The target is a DUF1694 domain-containing protein from Lactiplantibacillus.

Target sequence: MQGKRPDLDQRIQNAVFGLPLVRPDEQHRCLGTFYERIELRISFAEALKYNCSGVLQRLLKENSKYQLLINGQLDMDIMGQYIQSAKQNGVLFAIRNSQYYRADSNSAAVILCADHALNRDTVDVLERYPQLNKDV

Starting minibinder sequence: ELLVELLNPGGRLVARAIIQQQDKGGVSLEEIKDIINFLKEFSKKQGVKSFSASFIFTSSSKEDKERFKEFEKLFEKEFKKFLQ

In silico complex, binder last:
Amino acid sequence: MQGKRPDLDQRIQNAVFGLPLVRPDEQHRCLGTFYERIELRISFAEALKYNCSGVLQRLLKENSKYQLLINGQLDMDIMGQYIQSAKQNGVLFAIRNSQYYRADSNSAAVILCADHALNRDTVDVLERYPQLNKDV
Amino acid sequence: ELLVELLNPGGRLVARAIIQQQDKGGVSLEEIKDIINFLKEFSKKQGVKSFSASFIFTSSSKEDKERFKEFEKLFEKEFKKFLQ
Repeated sequence: MQGKRPDLDQRIQNAVFGLPLVRPDEQHRCLGTFYERIELRISFAEALKYNCSGVLQRLLKENSKYQLLINGQLDMDIMGQYIQSAKQNGVLFAIRNSQYYRADSNSAAVILCADHALNRDTVDVLERYPQLNKDV
Repeated sequence: ELLVELLNPGGRLVARAIIQQQDKGGVSLEEIKDIINFLKEFSKKQGVKSFSASFIFTSSSKEDKERFKEFEKLFEKEFKKFLQ
């Protein structure tokens, strides 16, 4: 349930949300999620170089329970393209900023994830869809 | 850690700001200003007219508590007319 009712969540959540992250280093690298929940990971370099919208559309058509996580440090024009893709497919998105999120070329810029473990063998967009490198 | 999220539950933007303890370091004023500037730029770029906001503080750090108060003041100053 996205955006649980603030009044109930805030009363209970202060006791629950007071807990540290379960795996902070991993969650900081994964925009708050866990690696095993990732369907697709797009680095900053990949987001700048490739148009991943077609890959995203195919994946979103197969599973409506994804969430799109966007690093708030991503270029706003590129960020807007991903927001539009999520909206067009009825997918929840979250733009996340944290002092611990990195924005190096290999850092996570966009992550498509589930609320449960997927355990994908390959999550990097270019490794999983090498044709992106050739379609340009 | 200062975590700020923009979410779209039910198609409406919600800004959630969470200060939670991850290490002994505190949240800097520069980080707070960077987040506020991001929200201003994002709101302008995406044509956001309003959003709801939720502020959650779970750190036991005195420094984080002072920074949270500063963040709330600056957020209210900059976005008062956007809040619902």

All structures and outcomes here come from computational prediction, not measurement, and may not reflect real binding.

## Candidate 1: E5->W

The E5->W variant is predicted to be a severely impaired binder. In the starting design, which is the initial reference, E5 sits on the binder's first strand, lies against target R96 and forms a salt bridge with it. Tryptophan is bulky and uncharged, so it cannot keep that pairing. This may be why the variant has no reliable bound arrangement.

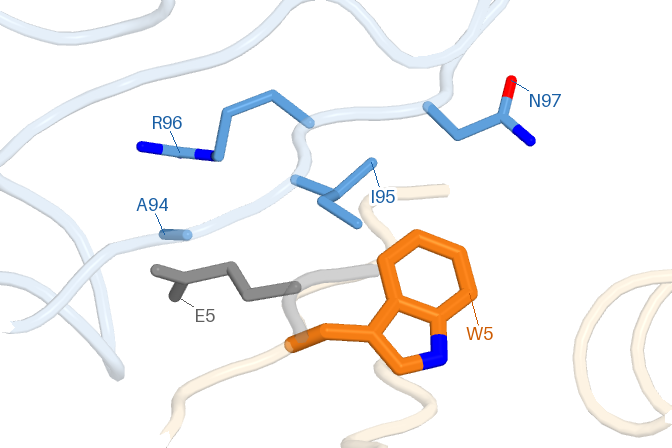
E5->W near target A94, I95, R96 and N97, with the old side chain in gray, the new one in orange and target residues in blue. Dashes in these pictures mark polar contacts in a single prediction; some don't hold up in repeat predictions, and the text doesn't count them.

## Candidate 2: L13->G

As a variant of the reference, L13->G is expected to bind far more weakly. Binder L13, in a loop, rests against target F93; with glycine, the complex cannot be placed with confidence. Removing the side chain gives up a hydrophobic contact and may also loosen the binder's own fold.

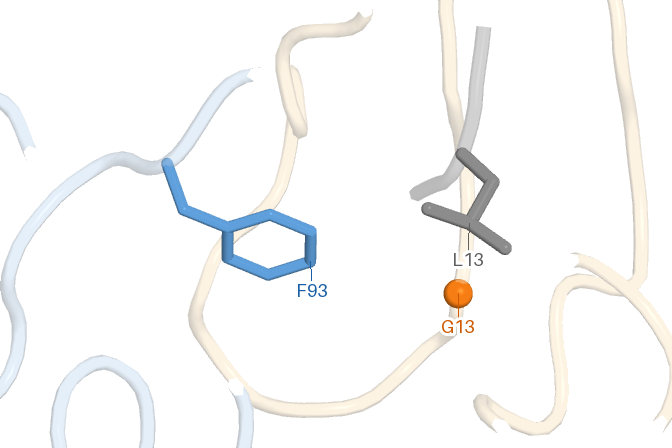
L13->G, overlaid on the reference pose, near target F93.

## Candidate 3: S54->D

The predicted binding verdict for S54->D is essentially steady. S54, on the binder's third strand, has no consistent contact with the target, and aspartate only grazes target I12. The position seems too peripheral for the added charge to matter, and the reference keeps serine.

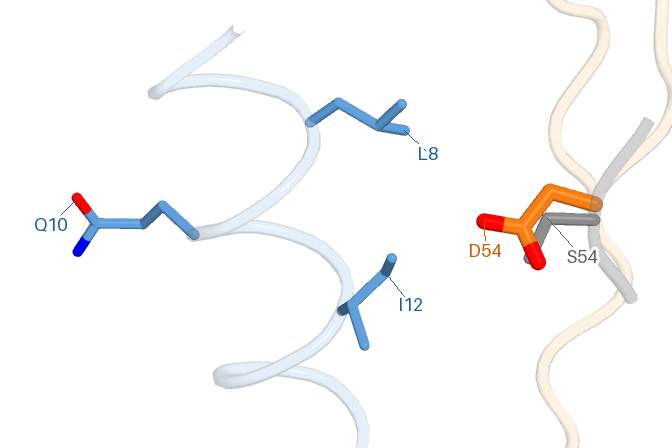
S54->D with target L8, Q10 and I12.

## Candidate 4: E1->K

For E1->K, modelled binding is much lower. At the start of the first strand, binder E1 hydrogen-bonds to target H28 and S98 and nestles against S98 and Y100. The lysine variant yields no dependable pose. Lysine reverses the charge and cannot accept hydrogen bonds through its side chain, which probably makes it a poor match for this polar site.

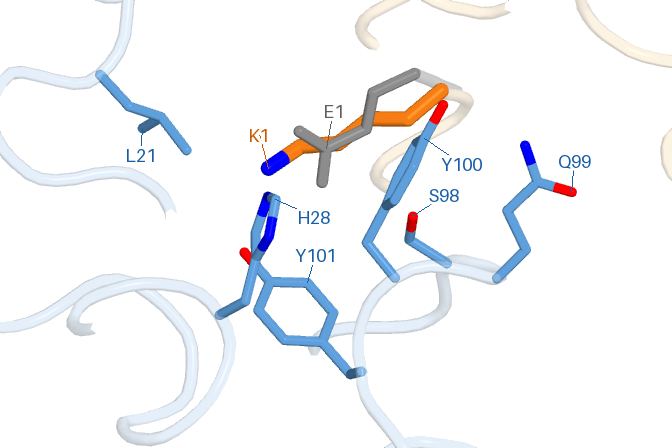
E1->K with target H28, S98, Y100 and neighboring residues.

## Candidate 5: V4->L

V4->L gives an improved binder in the prediction. Both residues make the same backbone hydrogen bond from the first strand to target N97. Elsewhere, binder E5 gains contact with target A94, while binder N8 loses its contact with target L92 and its hydrogen bond to the F93 backbone, and binder L13 leaves F93.

These shifts do not readily explain the gain, though leucine may seat the strand better. This candidate becomes the reference.

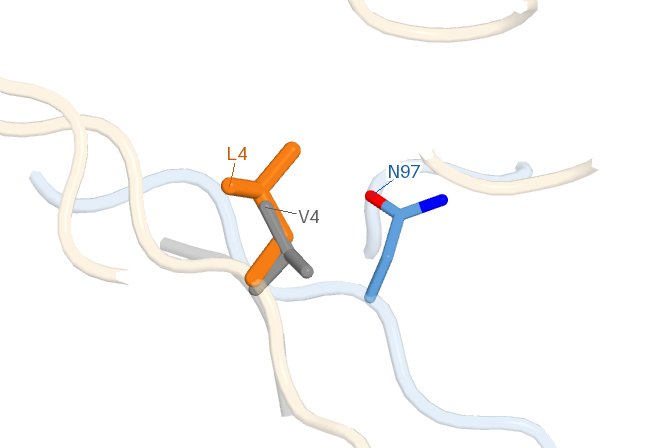
V4->L beside target N97.

## Candidate 6: L3->S

Compared with the new reference, L3->S is predicted to be a weaker binder. Binder L3 extends from the first strand to meet target F17, R96 and Y101, whereas serine merely brushes N97 and S98. A small polar side chain likely leaves uncovered the aromatic surfaces that leucine shields from water.

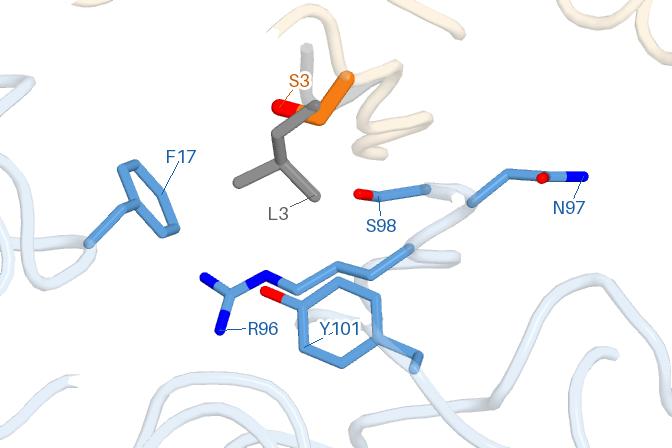
L3->S with target F17, R96, N97, S98 and Y101.

## Candidate 7: L4->T

The computed verdict on L4->T is sharply worsened binding. Binder L4 pairs with target N97 through the backbone, which threonine could also do in principle, yet no convincing complex emerges. Since both valine and leucine support a bound pose, and threonine is shaped much like valine, the likely problem is a hydroxyl where a hydrophobic side chain is needed.

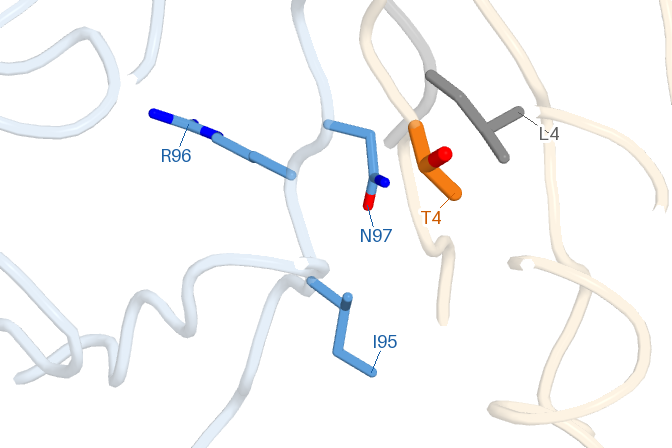
L4->T, overlaid on the reference pose, near target I95, R96 and N97.

## Candidate 8: E5->L

With E5->L, expected binding falls steeply. In this reference, binder E5 touches target F17, A94 and R96 and retains its salt bridge to R96. Leucine might seem suited to the nonpolar neighbors, but the variant has no well-defined pose. Together with the tryptophan result, this suggests that hydrophobic contact cannot replace the charge pair.

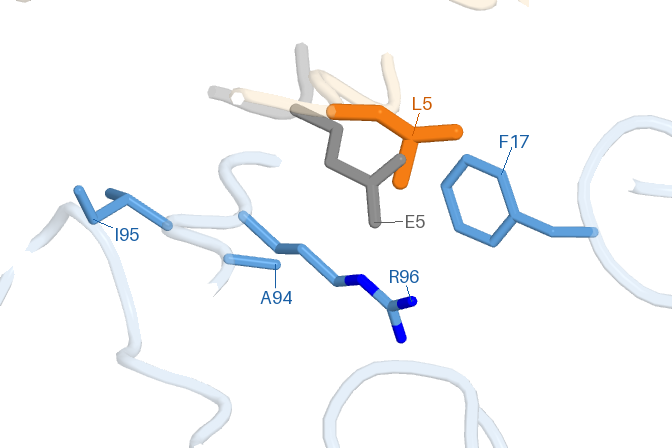
E5->L, overlaid on the reference pose, among target F17, A94, I95 and R96.

## Candidate 9: Q22->D

The Q22->D variant is modelled as an improved binder. Binder Q22, in a loop, leans on target Y100. Aspartate keeps that contact and adds a hydrogen bond to Y100, and nearby binder K24 now reaches the same tyrosine. The short carboxylate, a good hydrogen-bond acceptor, plausibly anchors the loop. The reference now carries both V4->L and Q22->D.

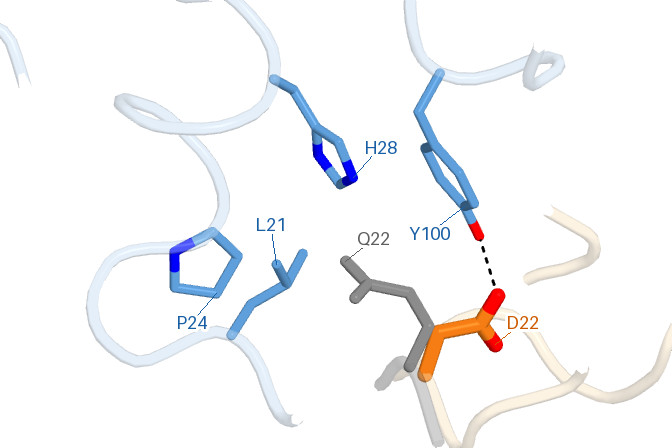
Q22->D with target L21, P24, H28 and Y100.

## Candidate 10: I35->S

Against this reference, I35->S is expected to be a weaker binder. I35, on the binder's first helix, lies against target N97, while serine makes no lasting contact. Binder F42 picks up target M76, but binder E41 loses it, and binder E1 no longer sits snugly against target S98. Isoleucine's bulk probably helps the helix fit the target's surface.

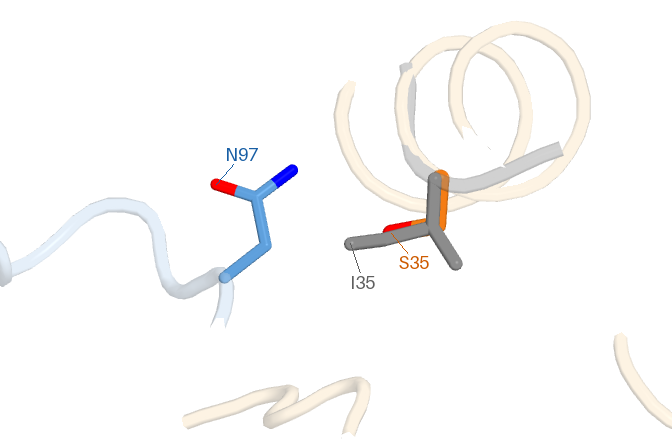
I35->S beside target N97.

## Candidate 11: F42->H

The predicted verdict for F42->H is greatly worsened binding. From the first helix, binder F42 presses into a hydrophobic patch formed by target M79, I83 and I95. With histidine, the binding arrangement becomes uncertain. Its ring is smaller and more polar, and these nonpolar side chains offer its nitrogens no hydrogen-bond partner, a likely reason for the drop.

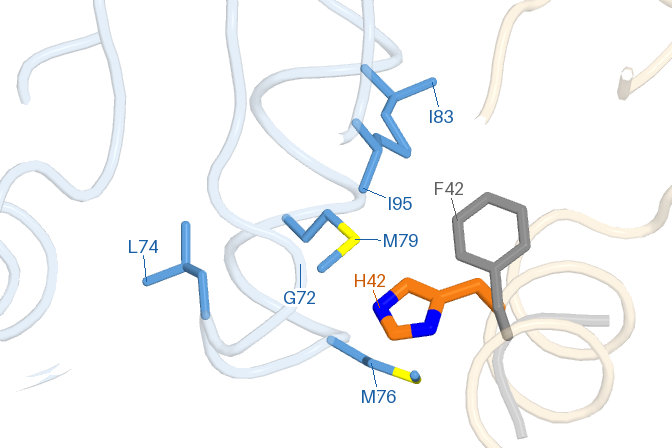
F42->H, overlaid on the reference pose, with target M76, M79, I83, I95 and nearby residues.

## Candidate 12: E31->P

For E31->P, computed binding is far lower. Binder E31, on the first helix, contacts target Q99; proline holds no steady contact. Binder F38 gains target M79, but binder D22 and K24 both lose target Y100, including the D22 hydrogen bond. Proline constrains the backbone and lacks an amide hydrogen, so it may distort the helix and displace the preceding loop.

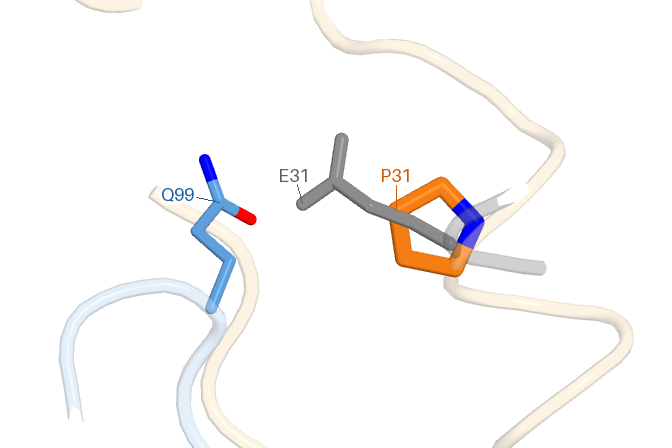
E31->P beside target Q99.

## Candidate 13: E5->D

E5->D is predicted to leave the binder badly impaired. Aspartate keeps the negative charge with which binder E5 pairs with target R96, but is one methylene shorter, and no trustworthy pose results. With tryptophan and leucine also faring poorly, the position appears to need both glutamate's charge and its reach.

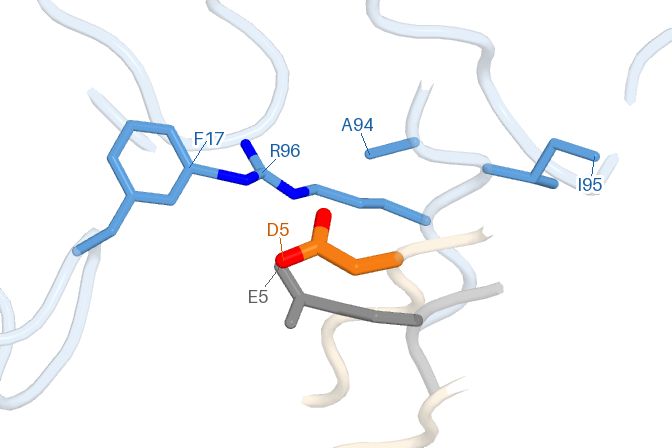
E5->D, overlaid on the reference pose, among target F17, A94, I95 and R96.

## Candidate 14: Q46->T

Relative to the reference, Q46->T is modelled as a much weaker binder. Binder Q46, on the first helix, only skims target M76, G80 and I83, and threonine has no persistent contact. Farther away, binder E1 loses its close fit against target S98, and binder D22 loses both its contact and its hydrogen bond with target Y100.

The local contacts seem too slight to explain so large a drop. Threonine is beta-branched and less suited to helices, so it may shift how the whole binder sits.

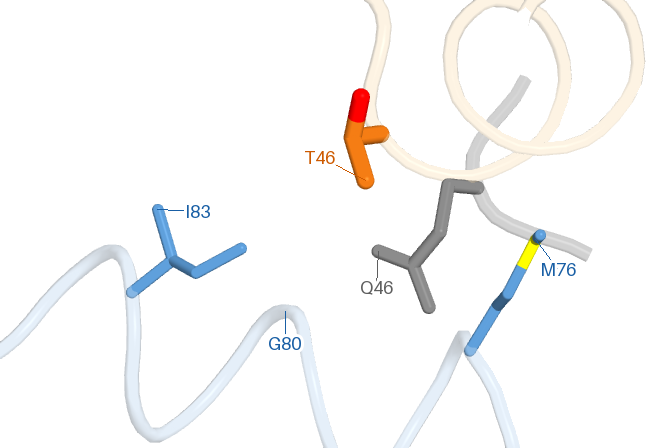
Q46->T with target M76, G80 and I83.

## Candidate 15: D22->F

The computed verdict on D22->F is heavily worsened binding. Binder D22 touches and hydrogen-bonds to target Y100. Phenylalanine could conceivably stack with that tyrosine, but the variant settles into no reliable complex. Glutamine and aspartate both support a pose, suggesting that this loop position prefers a polar side chain to a bulky ring.

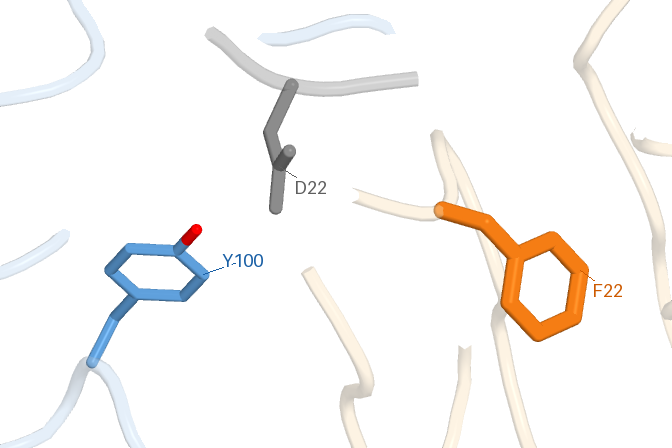
D22->F, overlaid on the reference pose, beside target Y100.

## Candidate 16: N8->M

For N8->M, predicted binding is higher. Binder N8, in the loop after the first strand, touches target F93 in this reference, and methionine does too. Binder I18 gains contact with target G18, while binder L3 loses target R96. Methionine's flexible, nonpolar side chain probably suits the aromatic ring better than asparagine's amide does. The mutation is kept.

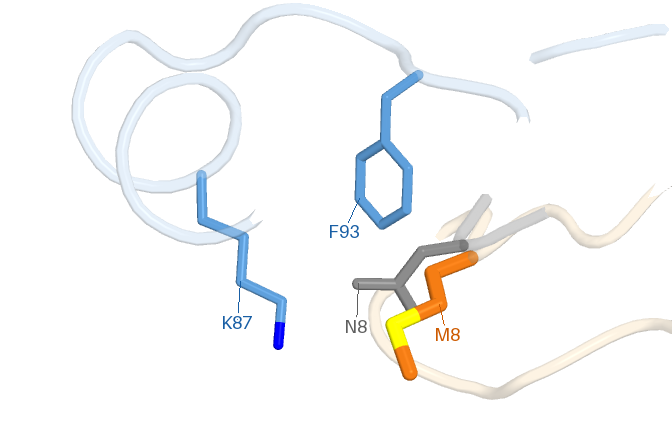
N8->M with target K87 and F93.

## What the target favors

The best design overall combines V4->L, Q22->D and N8->M. It is predicted to bind far better than the starting design, with a confidently modelled interface.

Final sequence: ELLLELLMPGGRLVARAIIQQDDKGGVSLEEIKDIINFLKEFSKKQGVKSFSASFIFTSSSKEDKERFKEFEKLFEKEFKKFLQ

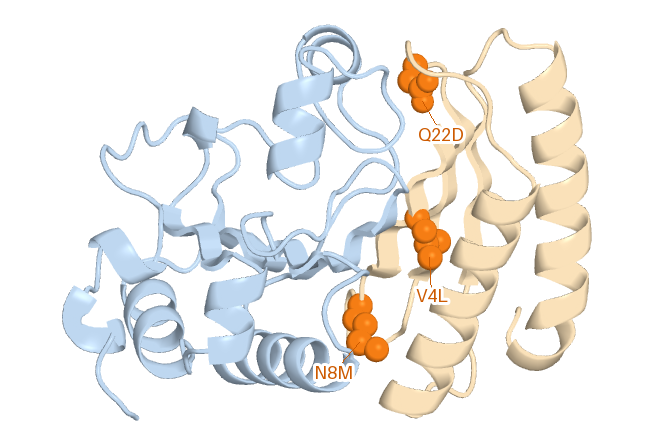
The whole final complex, with the target in pale blue, the binder in pale orange and side chains that differ from the start as orange spheres.

The predictions favor a binder strand that pairs with the target's strand, through backbone hydrogen bonds from binder L4 to target N97 and binder L6 to target I95. Along that strand, they favor glutamate at position 1 for target H28 and S98, leucine at 3 for target F17 and Y101, and leucine at 4. At position 5, only glutamate suits target R96 among the residues tried. In the loops, methionine at binder position 8 suits target F93, and aspartate at 22 hydrogen-bonds to target Y100.

The binder's first helix supplies the other main surface. F42 covers target M79, I83 and I95, I35 meets target N97, and E31 hydrogen-bonds to target Q99. Binder F38 against target G72, M76 and I95, and the salt bridge from binder K45 to target D77, also appear in the final model, though neither position is mutated here.

The predictions disfavor reversing the charge at binder position 1, removing or shortening the acidic side chain at 5, polar replacements at 3, 4, 35 and 42, and a bulky aromatic at 22. They also argue against glycine at 13, proline at 31 and threonine at 46, which may disturb the binder's own shape even where direct contact with the target is slight.